A tyrosine lies amid phenylalanine, leucine and methionine side chains on the strands of human fibroblast growth factor 10, offering both a ring to pack against and a hydroxyl for hydrogen bonding. A 66-residue minibinder covers this patch with its second and third helices.

Target: QALGQDMVSPEATNSSSSSFSSPSSAGRHVRSYNHLQGDVRWRKLFSFTKYFLKIEKNGKVSGTKKENCPYSILEITSVEIGVVAVKAINSNYYLAMNKKGKLYGSKEFNNDCKLKERIEENGYNTYASFNWQHNGRQMYVALNGKGAPRRGQKTRRKNTSAHFLPMVVHS

Starting binder: MSEKLRKRFEKLKERLEKLKERGVEGNESELLEMFLEFQDIIEESGEMSEEAKALMMEFRSLLQQQ

The two are predicted to dock like this:
Amino acid sequence: QALGQDMVSPEATNSSSSSFSSPSSAGRHVRSYNHLQGDVRWRKLFSFTKYFLKIEKNGKVSGTKKENCPYSILEITSVEIGVVAVKAINSNYYLAMNKKGKLYGSKEFNNDCKLKERIEENGYNTYASFNWQHNGRQMYVALNGKGAPRRGQKTRRKNTSAHFLPMVVHS
Amino acid sequence: MSEKLRKRFEKLKERLEKLKERGVEGNESELLEMFLEFQDIIEESGEMSEEAKALMMEFRSLLQQQ
């Protein structure tokens, strides 16, 4: 679609190059997806290293092998095309990565919380920092064989420690 | 793939087909156990063949149903 397309709707507007449709409210963050329709999913992220990603009440990012851990219930919201935010619902933290590649839980949505979501050729997903790179390389969310987060500088797209399968959350 | 791994893989495929006949509802823990076995087989074999990729896509589809 051409950007700068004139809109005939009365809505606020032009944000993301995206004037997709109408009833937008403020801002270009998650709220401007109203007109893109519900891109919210509740998932657990199961790593190739066999951990469910969690964020505890203290904001620590790690993995657990417990299928029913409430801190591994994640809300994944599209914030731009191919870019998501991941929020642990029961601790109320966003999954975040800073410029130095450290994974942490953020109480507030910010630029550290934007993650490029991609389905890799082996059928797993990767999640890379949208805004931050290290030496021109993308930095990935990853859990090592002990369920501890890896620093983003040490990650690569093909490392299976960065591979996650989103799974439906069962009640 | 070793003979032992091949047998595990074939048994896993058979289990999955039977689970699909019963449906995933009520069998979610068994599906997860089977996926963990799949991951073990892939990790031990060290690569993902086209047959394994196809099975991964089946697991992905089933594990993402509601």
């Amino acid at each position: 679609q051409a950007l700068g397309q004139d809109m005939v709707s009365p809505e606020a507007t032009n944000s993301s190059s995206s004037s997709f449709s109408s009833p937008s409210s403020a801002g270009r963050h998650v709220r401007s997806y109203n007109h893109l329709q519900g891109d919210v999913r509740w998932r657990k992220l199961f790593s190739f290293t066999k951990y469910f990603l969690k964020i505890e009440k203290n904001g620590k990012v790690s993995g657990t092998k417990k299928e029913n851990c409430p801190y591994s219930i994640l809300e994944i919201t599209s914030v731009e095309i191919g870019v998501v935010a991941v929020k642990a619902i029961n601790s109320n933290y966003y999954l975040a990565m800073n410029k130095k590649g450290k994974l942490y839980g953020s109480k507030e949505f910010n630029n550290d919380c934007k993650l490029k979501e991609r389905i890799e050729e082996n059928g797993y997903n990767t999640y890379a920092s949208f805004n931050w790179q290290h030496n021109g390389r993308q930095m990935y969310v990853a859990l090592n064989g002990k369920g501890a987060p890896r620093r983003g500088q040490k990650t690569r797209r093909k490392n299976t420690s960065a591979h996650f399968l989103p799974m439906v959350v069962h009640s | 793939m070793s003979e032992k791994l091949r047998k595990r893989f074939e048994k896993l495929k058979e289990r999955l087909e039977k689970l699909k006949e019963r449906g995933v509802e009520g069998n979610e823990s068994e599906l997860l156990e089977m996926f963990l076995e799949f991951q073990d087989i892939i990790e031990e074999s060290g690569e993902m063949s086209e047959e394994a990729k196809a099975l991964m896509m089946e697991f992905r589809s089933l594990l993402q149903q509601q």

All structures and binding changes here are computed predictions, not experimental observations.

## Round 1: position 56

The edit p.Met56Phe replaces a helix 3 methionine that rests on the target's Gly123, Tyr124 and Leu165. Against the starting design, predicted binding is worse. The ring keeps only Gly123 and Tyr124, and binder Phe35 loses its own Tyr124 contact. A rigid ring may crowd a space that flexible methionine fits.

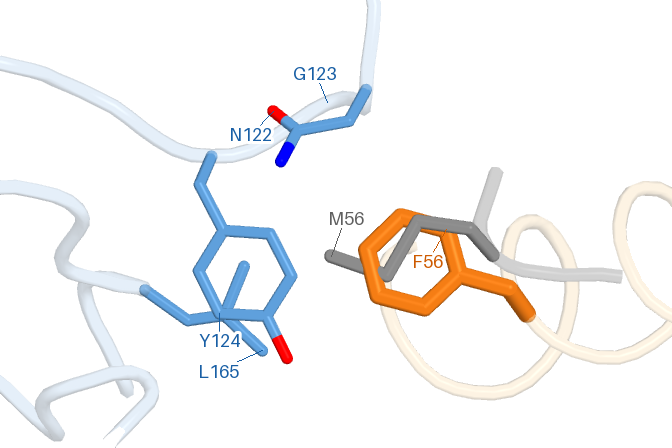
The p.Met56Phe edit, old side chain gray and new orange, with target Asn122, Gly123, Tyr124 and Leu165 in blue. Each close-up shows one of several predicted models, with close polar atoms joined by dashes; the text counts only contacts that most of the models share.

## Round 2: position 53

In helix 3, p.Lys53Arg changes a lysine that grazes target Glu121. With arginine in place, expected binding is about the same. Arginine forms a salt bridge with Glu121, but competition from water may leave that pairing worth little.

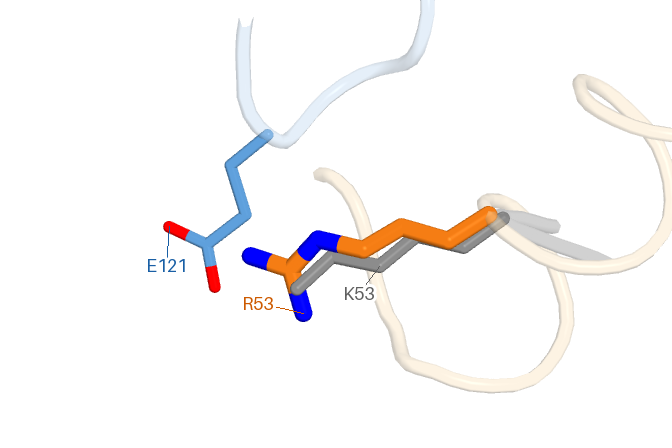
The p.Lys53Arg edit beside target Glu121.

## Round 3: position 63

The edit p.Leu63Phe alters a helix 3 leucine that contacts target Leu165 and Met167 and shares a backbone hydrogen bond with target Val168. The variant is predicted to bind better and becomes the best design so far. Phenylalanine keeps all three contacts, while binder Leu32 trades target Met167 for Phe46. The broader side chain probably covers this hydrophobic surface more fully.

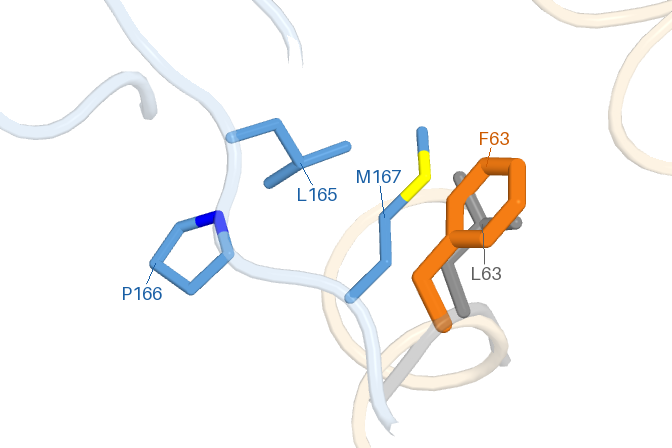
The p.Leu63Phe edit with target Leu165, Pro166 and Met167.

## Round 4: position 35

In helix 2, p.Phe35Tyr adds a hydroxyl to a ring nestled among target Phe46, Tyr124, Leu165 and Met167. Introducing it slightly lowers predicted affinity. The tyrosine loses Met167 and hydrogen-bonds to Tyr124, while binder Gln39 gives up its bond there. Trading one bond for another may not repay the cost of placing a hydroxyl in oily surroundings.

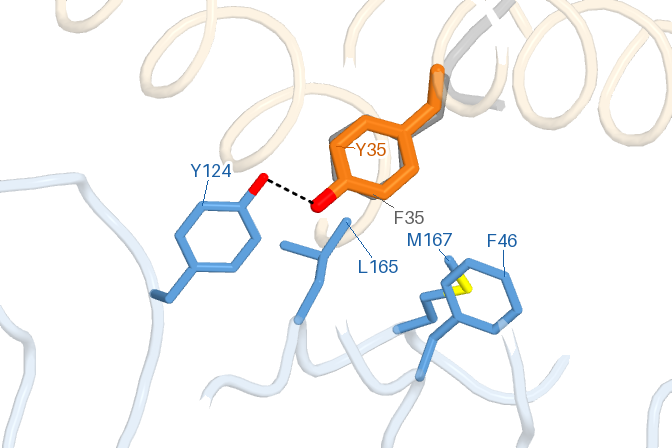
The p.Phe35Tyr edit among target Phe46, Tyr124, Leu165 and Met167.

## Round 5: position 57

The edit p.Met57Ser shortens a helix 3 residue that only brushes target Gly123. Should it be adopted, the target is expected to be held about equally tightly. Serine makes no lasting target contact, suggesting that methionine contributes little here.

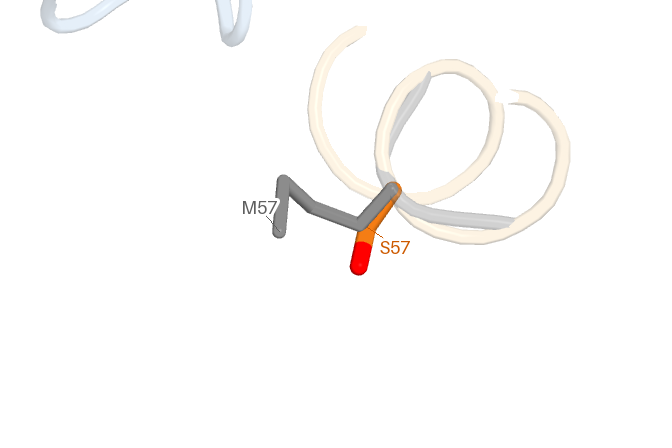
The p.Met57Ser edit, with the old binder overlaid on the new pose.

## Round 6: position 35

With p.Phe35Trp, a larger ring replaces the one touching target Phe46, Tyr124, Leu165 and Met167. Checked computationally, it looks like a wash. The binder shifts, and tryptophan leaves Phe46 and Met167, reaches target Gly123 and hydrogen-bonds to Tyr124. Binder Leu32 picks up Met167, which may help offset the losses.

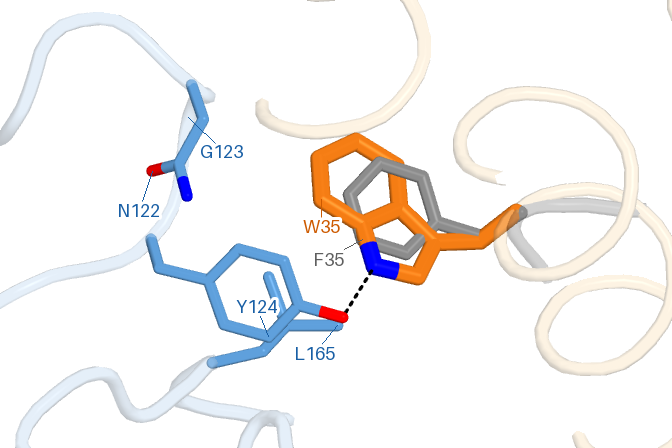
The p.Phe35Trp edit near target Asn122, Gly123, Tyr124 and Leu165, with the old binder overlaid on the new pose.

## Round 7: position 38

The edit p.Phe38Glu puts a charge at a helix 2 position with no persistent target contact. Against the best design so far, predicted binding is far worse. Glutamate does not engage the target either, but the binder moves: its Phe35 loses target Phe46, and its Met56 loses target Gly123. Phe38 plausibly supports the helix packing that positions these side chains.

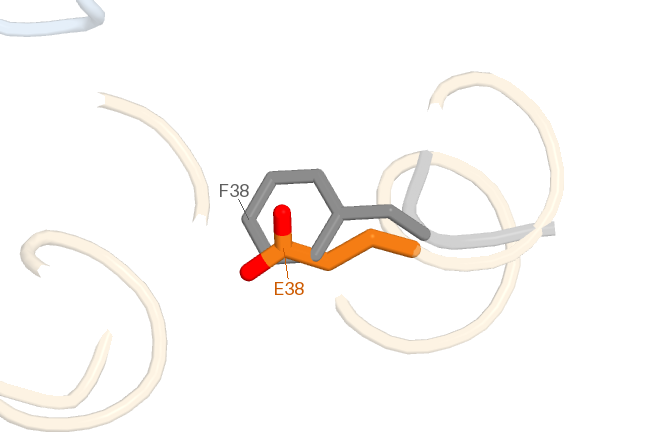
The p.Phe38Glu edit, with the old binder superimposed on the new pose.

## Round 8: position 64

Late in helix 3, p.Gln64Asn shortens an amide that hydrogen-bonds to the backbone of target Pro166. With asparagine in place, modelled binding is slightly better, and the edit is carried forward. Asparagine keeps that bond and adds one to target Arg43, so the shorter reach seems to suit both partners.

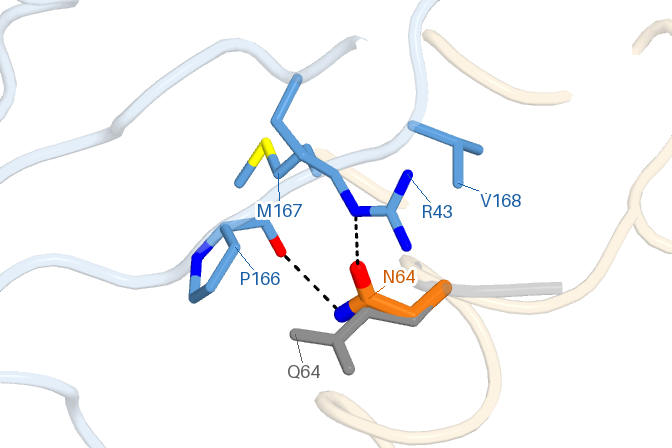
The p.Gln64Asn edit near target Arg43, Pro166, Met167 and Val168, with the old binder overlaid on the new pose.

## Round 9: position 53

The edit p.Lys53His replaces the lysine at the fringe of target Glu121. This variant is predicted to associate about as readily as the best design so far. Histidine hydrogen-bonds to the Glu121 backbone and leans on target Asn122. As with arginine, extra contacts here appear to add little.

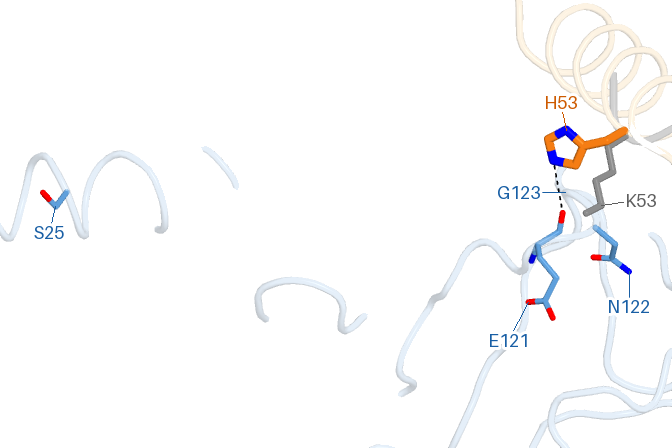
The p.Lys53His edit with target Ser25, Glu121, Asn122 and Gly123.

## Round 10: position 56

Now in a binder carrying Phe63 and Asn64, p.Met56Phe again replaces the methionine on target Gly123, Tyr124 and Leu165. Introducing it slightly lowers computed affinity. The ring keeps all three partners this time, but binder Phe35 loses target Met167. In both rounds, the added bulk seems to disturb neighbouring packing.

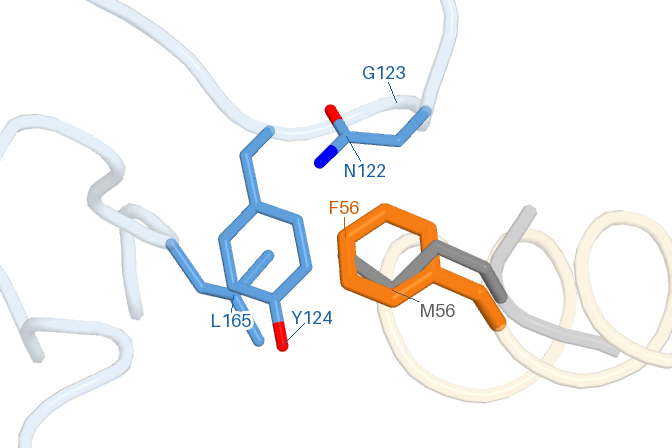
The p.Met56Phe edit against target Asn122, Gly123, Tyr124 and Leu165.

## Round 11: position 56

The edit p.Met56Thr puts a small, branched residue where methionine meets target Gly123, Tyr124 and Leu165. Were it adopted, the predicted grip would be about the same. Threonine loses Leu165, while binder Met57 settles against Gly123. The position apparently tolerates a smaller side chain better than a bulkier one.

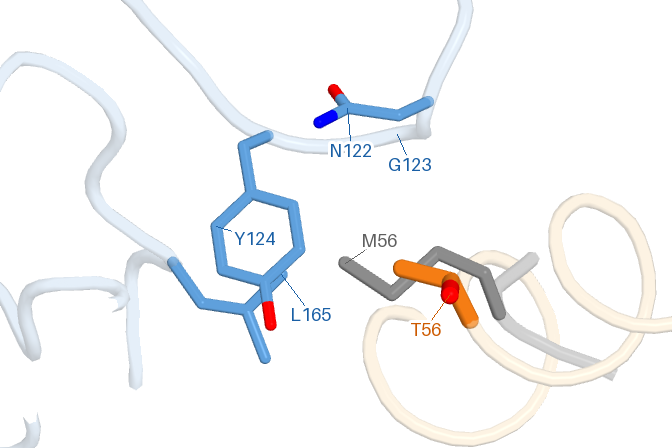
The p.Met56Thr edit with target Asn122, Gly123, Tyr124 and Leu165.

## Round 12: position 65

In the binder's tail, p.Gln65Ala trims a glutamine that skims target Val168. The calculation shows essentially no change. Alanine touches Val168 just as lightly, so this side chain probably matters little.

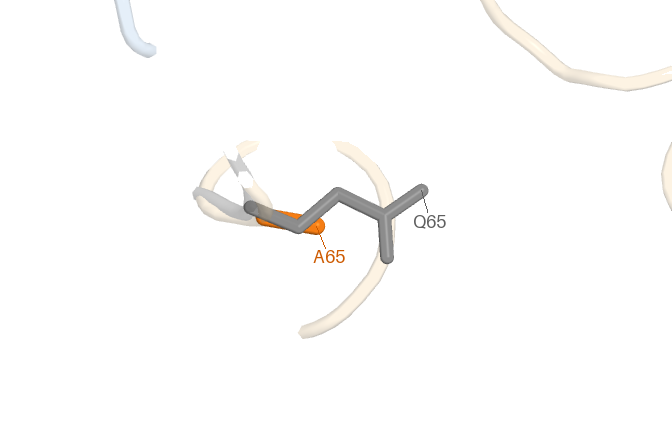
A close-up of the p.Gln65Ala edit.

## Round 13: position 36

The edit p.Leu36Ile moves the branch point of a helix 2 side chain lying against target Phe46 and Lys50. Relative to the best design so far, predicted binding is better, and the edit is kept. Isoleucine retains both partners. Binder Leu32 regains target Met167, and binder Gln39 leaves Lys50 to pack against target Phe48 and hydrogen-bond to its backbone. The new shape may help these neighbours settle.

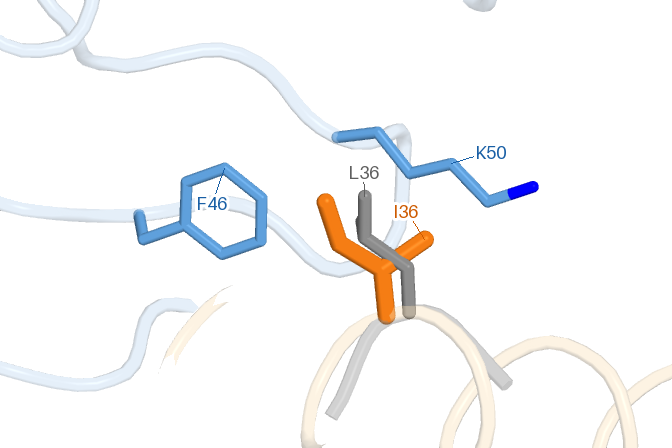
The p.Leu36Ile edit beside target Phe46 and Lys50.

## Round 14: position 61

In helix 3, p.Ser61Asn changes a serine with no regular target partner. With asparagine in place, the binder is expected to bind about as well. Asparagine finds no partner either, consistent with a position outside the interface.

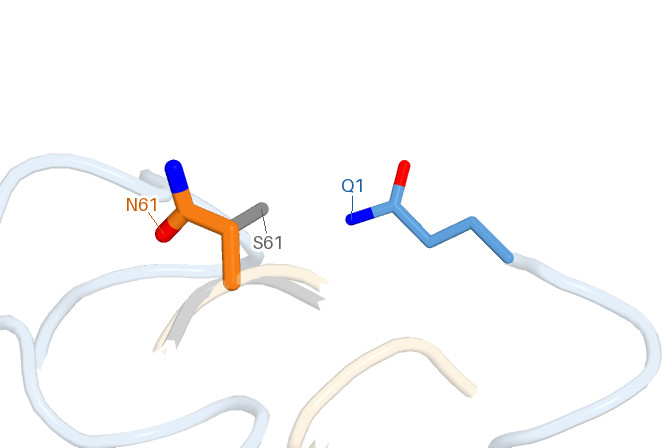
The p.Ser61Asn edit with target Gln1.

## Round 15: position 60

The edit p.Arg60Phe replaces a helix 3 arginine that lies on target Ile119 and Leu165 and hydrogen-bonds to target Asn125 and the Gly123 backbone. The variant is predicted to associate far less readily than the best design so far. Phenylalanine touches target Gly123, Tyr124 and Leu165 but makes neither bond, and binder Phe35 loses target Phe46 and Met167. Arginine likely provides a polar anchor that a ring cannot replace.

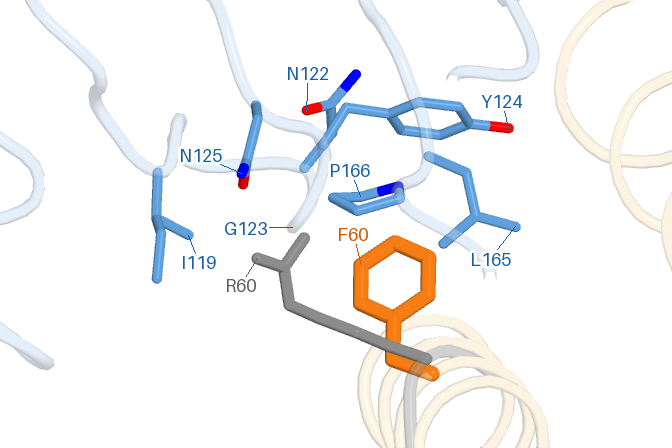
The p.Arg60Phe edit among target Ile119, Gly123, Tyr124, Asn125 and Leu165.

## Round 16: position 42

In helix 2, p.Ile42Met changes an isoleucine resting on target Phe48. Introducing it leaves predicted affinity about level. Methionine loses that contact, while binder Gln39 moves its backbone partner from target Phe48 to Ser47 and gains packing on target Phe46 and Lys50, perhaps compensating.

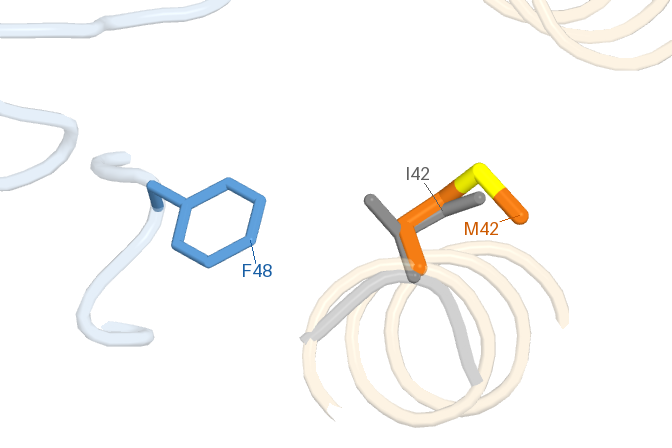
The p.Ile42Met edit beside target Phe48.

## The resulting design

The best design overall carries p.Leu36Ile/p.Leu63Phe/p.Gln64Asn. It is predicted to bind far better than the start, with a confidently modelled interface.

Final binder: MSEKLRKRFEKLKERLEKLKERGVEGNESELLEMFIEFQDIIEESGEMSEEAKALMMEFRSLFNQQ

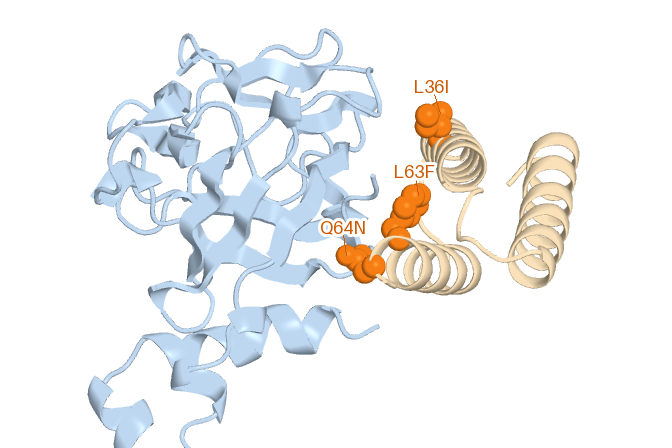
The final complex, target pale blue and binder pale orange, with side chains that differ from the start as orange spheres.

The predictions favor close hydrophobic coverage of the target's Phe46, Tyr124, Leu165 and Met167. The binder supplies it through Leu32, Phe35, Ile36, Met56 and Phe63, with isoleucine preferred over leucine at 36 and phenylalanine over leucine at 63. Tryptophan at 35 and threonine at 56 are tolerated without gain.

Around that patch, they favor well-placed polar groups: binder Arg60 for target Gly123 and Asn125 and, more modestly, binder Asn64 for target Arg43 and Pro166. Binder Gln39 hydrogen-bonds to target Tyr124 and binder Asp40 pairs with target Lys50, though neither is tested by an edit. The substitutions tried at binder positions 42, 53, 57, 61 and 65 make little difference.

In the binder, the predictions argue against phenylalanine at 56 and, mildly, tyrosine at 35. Above all, they disfavor trading the hydrogen bonds of Arg60 for a hydrophobic ring, or putting an acid in place of Phe38, which seems to support the interface from behind.